# Reading the interface of a GldH minibinder

The target is gliding motility lipoprotein GldH from Bacteroidota.

Target sequence: MRTLLLAFFLVPLLSYSQNASTNSLSANYEKLTTEWQQMHDQNGILIYVKKSDCNRPQDGIFQEMILLKIINTTQYDLTISWDLLLWYNAELWTRLPVRPENNHQIVLMGGELLEGSCDNKSGYYSALMFFSRFLNYDDKPEMTKFELININISRYEK

Starting minibinder: MEEKIYRIRMGEGAKISKDRVEYGIEKVARLSPGFKEFAKKLEVEQKGDSVELRADNVIIIFEDVEATFLLPALYLAFQIYKEVKAEQ

In silico complex, binder last:
Amino acid sequence: MRTLLLAFFLVPLLSYSQNASTNSLSANYEKLTTEWQQMHDQNGILIYVKKSDCNRPQDGIFQEMILLKIINTTQYDLTISWDLLLWYNAELWTRLPVRPENNHQIVLMGGELLEGSCDNKSGYYSALMFFSRFLNYDDKPEMTKFELININISRYEK
Amino acid sequence: MEEKIYRIRMGEGAKISKDRVEYGIEKVARLSPGFKEFAKKLEVEQKGDSVELRADNVIIIFEDVEATFLLPALYLAFQIYKEVKAEQ
């Protein structure tokens, strides 16, 4: 058997990806792009991530944000919750132990999606969007990592 | 000197407290050396559901600022302060 299986030395990548926690999402900033990328799949809930410029020039606000898109591919009405952890300049911003202010929750009917946007069209403003960096300043905090931890999926009952 | 009042709104949801704002000020001062000098001038006061930040004659009111957006709100307050001082 020649070194032909060396061509699949995606194995280190596969090993790390397959060993990622099933109820958490970890994202280093340098891996993020301006296009939606699927970064998590948990029991039929898909989470997509992108960077976006969210500017309000009339207020002097020029910011890059992280946007989430969350898709419920199941037939069930679900509540999805998580805790958000944020790192800026390689330092953890989020206070530990995790507080209610770090917890986010959405409700997704079966087959529904919610897409974060700069305009807060979903009504889940802070759950689907969070700060990355300023676009117009020097000497600024810059996101280096974020995590969604304790991703919990349960049946939604009215 | 006339007081200059600005209002910042970032997010919709749980209101932020004075104690959380003060913790955030300390964290931003570590992330941004320029902010550290601004932080020394700040007086923070809870005003009902709002948090008021005062530095000299500049008053910045955090209305509807969620904890998720505290960092950018604090930095925006810093930039507003600098712009006001540059004009005086």

All structures and binding effects described here are computed predictions, not measurements.

## Helix 1 and the aromatic face opposite helix 3

The thing to know about the first design, p.Arg30Lys, is that it leaves predicted binding about the same. Arg30, on binder helix 1, forms a salt bridge with target Glu91, which the shorter lysine hardly reaches. The bridge therefore seems to add little. The starting minibinder remains the parent sequence.

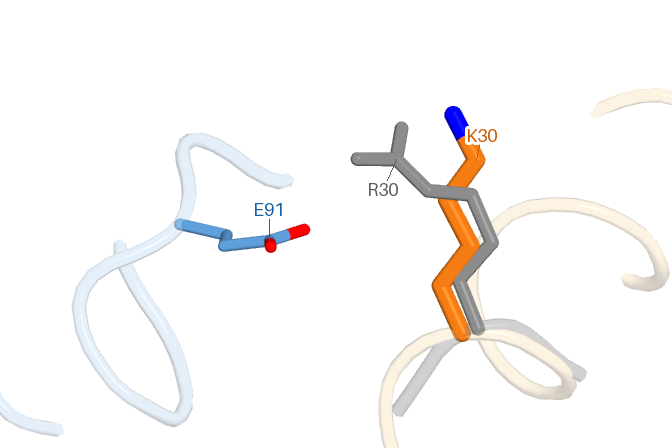
p.Arg30Lys beside target Glu91, with the old side chain gray, the new one orange and the target blue. Only one of the repeated predictions is pictured each time, with dashes for its possible hydrogen bonds; a bond that most other predictions lack is treated as absent in the text.

The modelled interface after p.Phe69Asn + p.Gln79His is plausibly as stable as before. Binder loop residue 69 gives up its packing against target Met65, Tyr125, Ser126 and Met129, while His79 on helix 3 still rests on target Tyr137. The contacts do not explain why losing the ring costs so little. Neither mutation is kept.

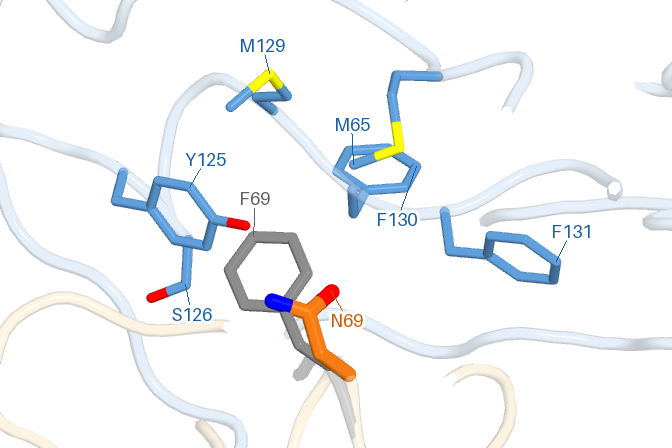
p.Phe69Asn among target Met65, Tyr125, Ser126 and Met129.

A quick look at p.Gly11Gln + p.Tyr75Phe: the pair seems to help predicted binding. Loop residue Gln11 settles against target Tyr125. On helix 3, Phe75 loses the hydroxyl's hydrogen bonds to the target backbone but stays against target Phe134, Tyr137, Lys140 and Pro141, suggesting that the ring is what counts. Either mutation could be responsible, and this design becomes the parent sequence.

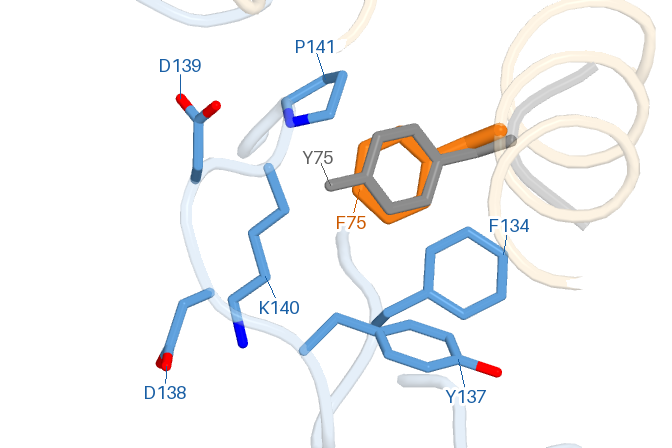
p.Tyr75Phe with target Phe134 and Tyr137 through Pro141.

The predicted effect of p.Arg20Tyr + p.Lys27Gln + p.Arg30Asp + p.Leu71Thr, judged against the parent sequence, is a large reduction in binding. No reliable complex emerges, so I can only reason from the old contacts. Helix 1 loses the arginines that paired with target Glu101 and Glu91, and a small polar threonine replaces the leucine nestled among target Tyr88, Trp93, Phe131 and Pro141. The design is dropped.

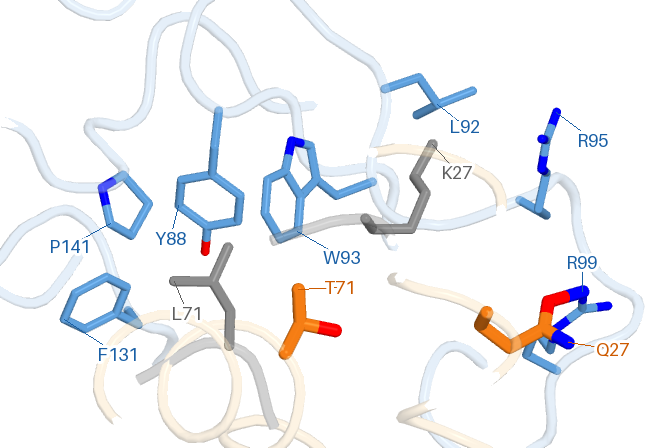
p.Leu71Thr and p.Lys27Gln with target Tyr88, Leu92, Trp93 and Phe131.

The main point about p.Arg20Pro + p.Leu31Met + p.Ser32Arg + p.Pro72Ile is that it weakens the predicted interaction. Binder Arg32 gains a salt bridge to target Asp139, but position 20 loses its bridge to target Glu101, and Met31 holds only target Tyr88. Proline may also distort helix 1, and Ile72 adds bulk against target Phe131 and Phe134. The parent sequence stands.

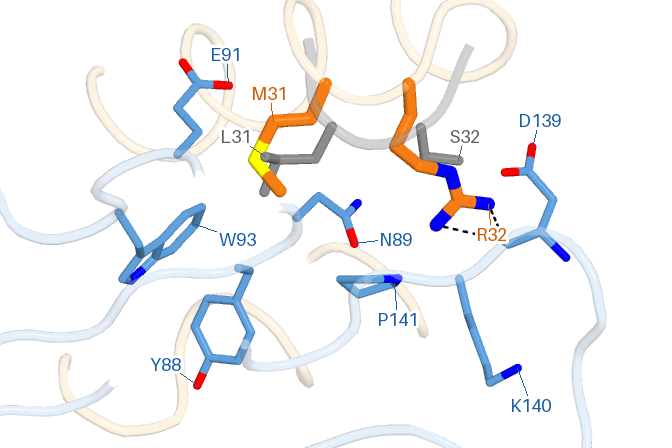
p.Leu31Met and p.Ser32Arg near target Tyr88, Glu91 and Asp139.

After p.Phe69Asn + p.Leu76His, the modelled interface is plausibly less stable. Binder Asn69 finds no lasting partner, and His76 abandons the leucine's packing on target Phe134. Since Asn69 was tolerated earlier in different company, I suspect the polar histidine. Both are left behind.

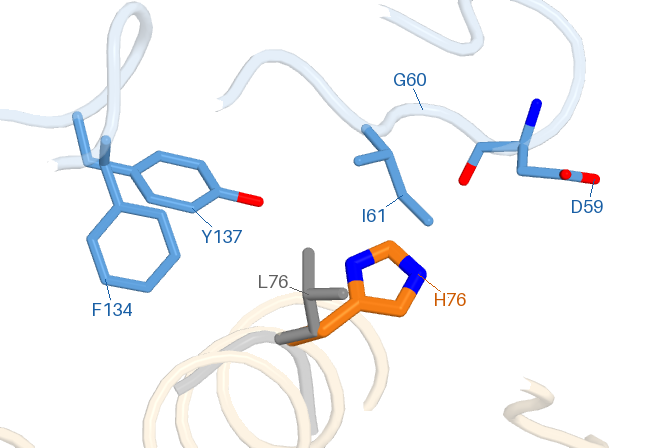
p.Leu76His near target Ile61, Phe134 and Tyr137.

In brief, p.Arg20Met + p.Leu31Phe + p.Leu71Phe + p.Leu76Ala seems to hurt predicted binding badly. Both new phenylalanines lose target Tyr88, Ala76 falls short of target Phe134, and Met20 cannot pair with target Glu101. New polar contacts elsewhere do not compensate. Leucine's shape may suit this surface better than a rigid ring, though no mutation is isolated, and none is kept.

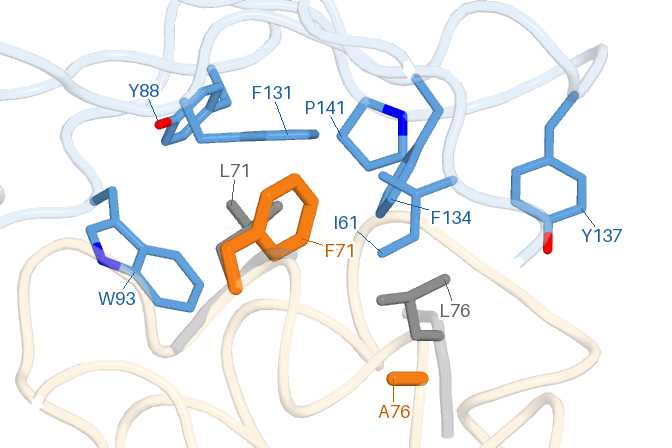
p.Leu71Phe and p.Leu76Ala with target Tyr88, Trp93, Phe131 and Phe134.

Judged against the parent sequence, the computed effect of p.Lys27Gln is neutral, and it is not adopted. This helix 1 residue still lies against target Trp93, while its hydrogen bond shifts along the target backbone from Leu92 to Trp93. The positive charge appears dispensable.

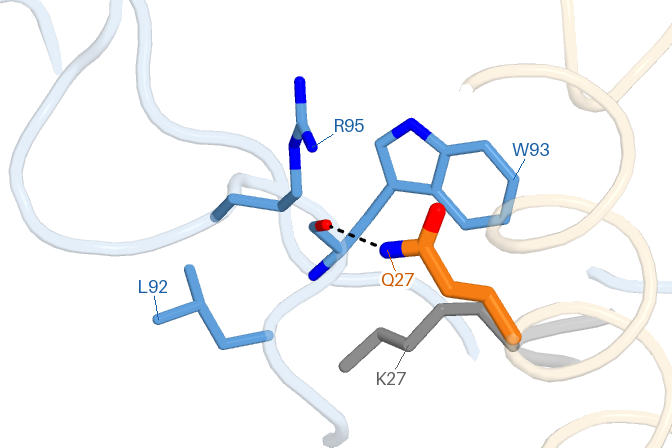
p.Lys27Gln beside target Leu92, Trp93 and Arg95.

## Helix 3 and the neighboring loops

The thing to know about p.Pro72His is that it greatly weakens the predicted interaction. Histidine keeps the proline's contacts with target Phe131 and Phe134 and adds a hydrogen bond to target Gln63, but binder Phe75 loses target Tyr137. A bulky polar ring probably shifts helix 3 in its seat. Proline stays.

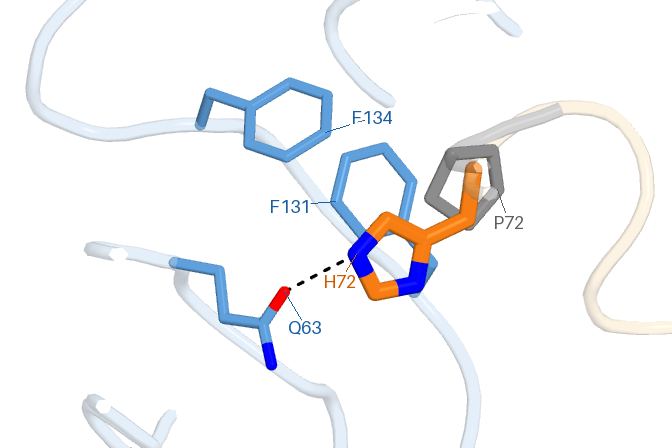
p.Pro72His among target Gln63, Phe131 and Phe134.

With p.Met10Leu + p.Gln11Gly + p.Phe69Asn + p.Pro72Ala, the modelled interface is plausibly more stable. Binder Asn69 now hydrogen-bonds to target Gln63 and Tyr125, and Ala72 retains target Phe131 and Phe134. Leu10 and the restored Gly11 only graze the target, but the backbone of neighboring Arg9 bonds to target Arg56. Perhaps the small alanine lets Asn69 settle as it did not before, though the credit cannot be divided. This is the new parent sequence.

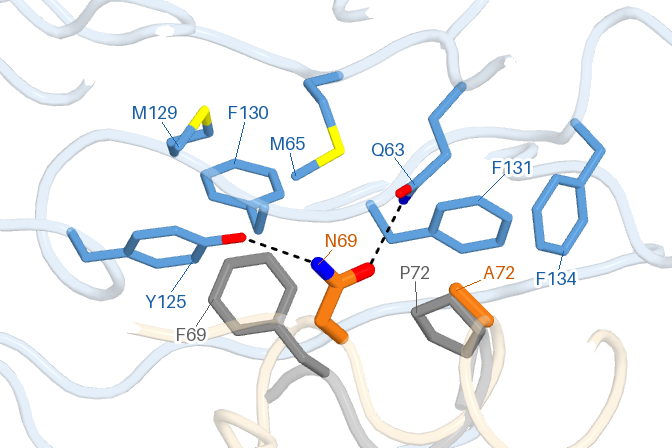
p.Phe69Asn and p.Pro72Ala with target Gln63, Tyr125, Phe131 and Phe134.

A quick look at p.Asp19Trp + p.Gln79Met: predicted binding seems to suffer heavily. Helix 1 loses Asp19's salt bridge to target Arg95, and tryptophan offers no stable contact in return. Met79 still meets target Tyr137, while binder Asn69 loses its bond to target Tyr125. The missing charge pair is my guess at the cause. The design is discarded.

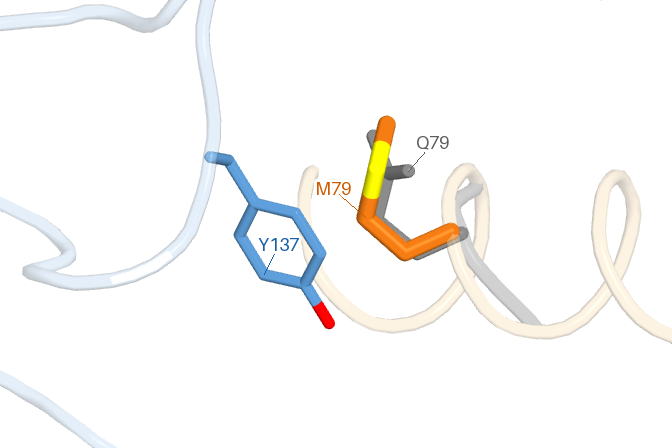
p.Gln79Met beside target Tyr137.

The computed effect of p.Arg9Tyr + p.Arg30His + p.Ser32Asn + p.Ala72Ile is a large drop in binding. Positions 9 and 30 let go of target Arg56 and Glu91, respectively, though Asn32 bonds to the backbone of target Asp139. Ile72 additionally reaches target Met65, so bulk at 72 again accompanies a loss and may mean crowding. The parent sequence is unchanged.

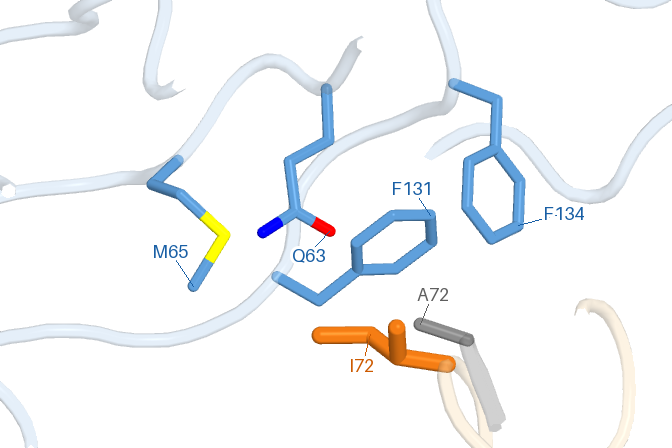
p.Ala72Ile among target Gln63, Met65, Phe131 and Phe134.

## Around target Trp93 and behind the interface

What matters about p.Leu74Tyr is that it weakens the predicted interaction. On helix 3, leucine only brushes target Trp93, whereas tyrosine packs against it, and further contacts appear elsewhere. These gains do not explain the result; the larger, more polar residue may disturb the binder's own packing. Leucine stays.

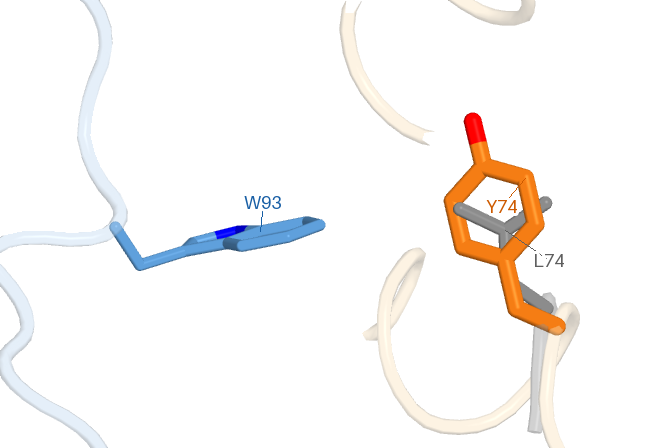
p.Leu74Tyr beside target Trp93.

The modelled interface after p.Gly11Ala + p.Lys27Arg is plausibly less stable. Arg27 adds a hydrogen bond to the backbone of target Trp93. Ala11 and the backbone of binder Leu10 engage target Tyr125, but binder Glu12, Glu66 and Asn69 lose their hold on it, which may be a poor trade. Neither mutation is retained.

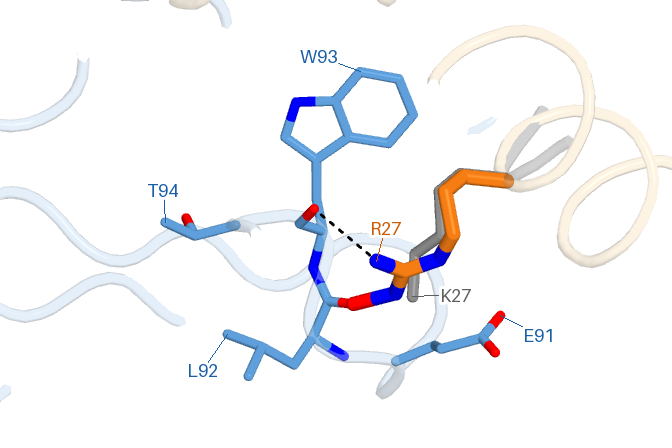
p.Lys27Arg along target Glu91 through Thr94.

In short, p.Phe62Leu seems to help predicted binding. The position lies on binder strand 4, and neither side chain makes lasting contact with the target, so any benefit is presumably indirect, perhaps through internal packing. This design becomes the parent sequence.

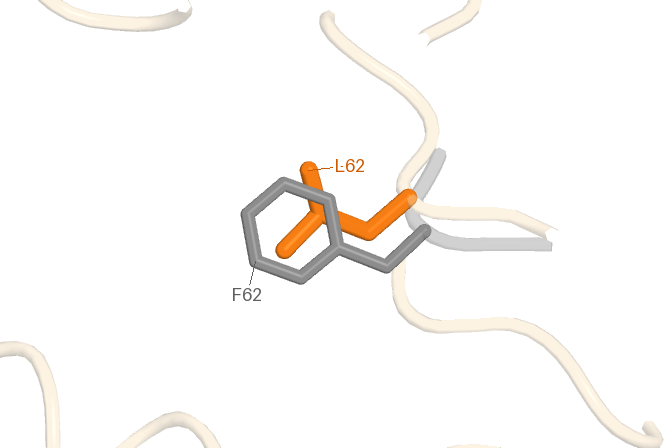
p.Phe62Leu, with no target residue near enough to draw.

Against that parent sequence, the effect of p.Leu10Met + p.Glu12Gln + p.Tyr23Gln + p.Ala72Met is a large reduction in predicted binding. Loop positions 10 and 12 lose their grip on target Ile61, Asn120 and Tyr125. Gln23 hydrogen-bonds to target Arg95, but binder Asp19 loses its salt bridge there. Met72 reaches target Met65, as isoleucine did, again suggesting crowding. Nothing carries forward.

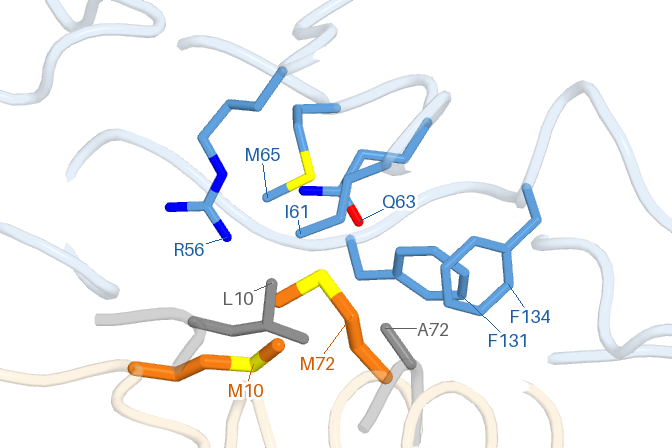
p.Ala72Met and p.Leu10Met with target Ile61, Met65, Phe131 and Phe134.

The point about p.Lys27Arg on its own is that it leaves the predicted interaction much as it was. Like lysine, arginine bonds to the backbone of target Leu92 and lies on target Trp93. This points to Ala11 as the earlier liability, though only in that setting, since Gln11 was once tolerated. Lysine is retained.

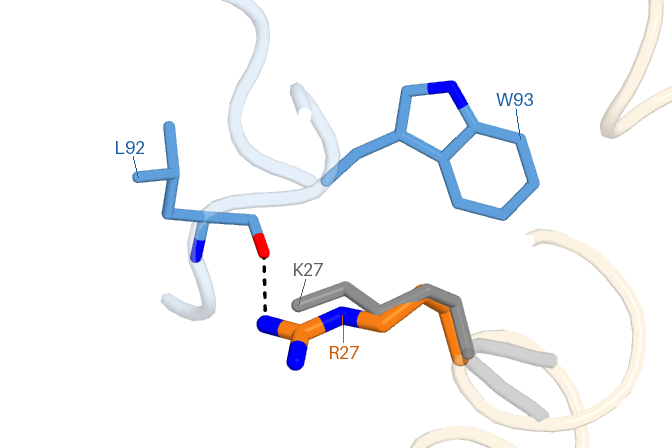
p.Lys27Arg beside target Leu92 and Trp93.

After p.Arg9Gln + p.Arg30Lys + p.Leu71Lys + p.Phe75Ala, the interface is predicted to be far less stable, and the binder cannot be placed with confidence. Lys30 was harmless alone. Likelier causes are the charge at 71, facing the target's aromatic patch, and the missing ring at 75, which covered target Phe134 and Pro141. The design is set aside.

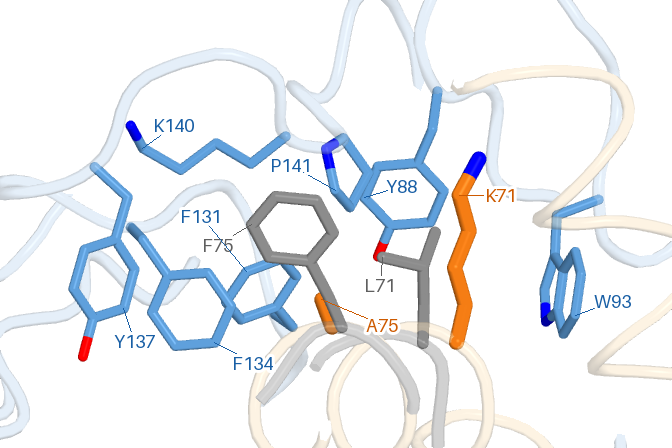
p.Leu71Lys and p.Phe75Ala with target Tyr88, Trp93, Phe131, Phe134 and Pro141.

## The whole interface

The best design carries p.Met10Leu + p.Phe62Leu + p.Phe69Asn + p.Pro72Ala + p.Tyr75Phe and is predicted to bind far better than the start, with a confidently modelled interface.

Final sequence: MEEKIYRIRLGEGAKISKDRVEYGIEKVARLSPGFKEFAKKLEVEQKGDSVELRADNVIIILEDVEATNLLAALFLAFQIYKEVKAEQ

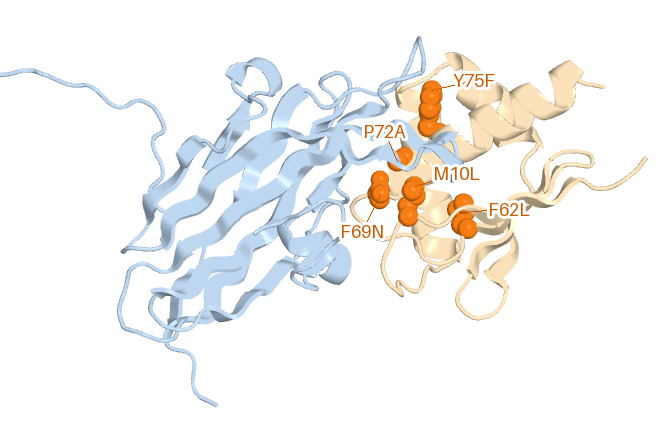
The final complex, with the target pale blue, the binder pale orange and side chains that differ from the start as orange spheres.

The predictions favor a closely fitted hydrophobic face on binder helix 3: leucine at 71 against target Tyr88, Trp93 and Phe131, a small residue at 72, and a phenyl ring at 75 against target Phe134 and Pro141. Leucine suits binder positions 74 and 76, and 62 away from the interface.

Around this center, the favored design places binder Leu10 on target Ile61, binder Asn69 within hydrogen-bonding reach of target Gln63 and Tyr125, and binder Asp19 opposite target Arg95, although none was tested alone. Binder position 27 accepts lysine, arginine or glutamine, and 30 accepts arginine or lysine.

The predictions argue against bulk at 72 and tyrosine at 74 and, on evidence from combined mutations, against polar or aromatic residues at 71 and trimming 75 or 76 to alanine. Added contacts alone are a poor guide to predicted binding.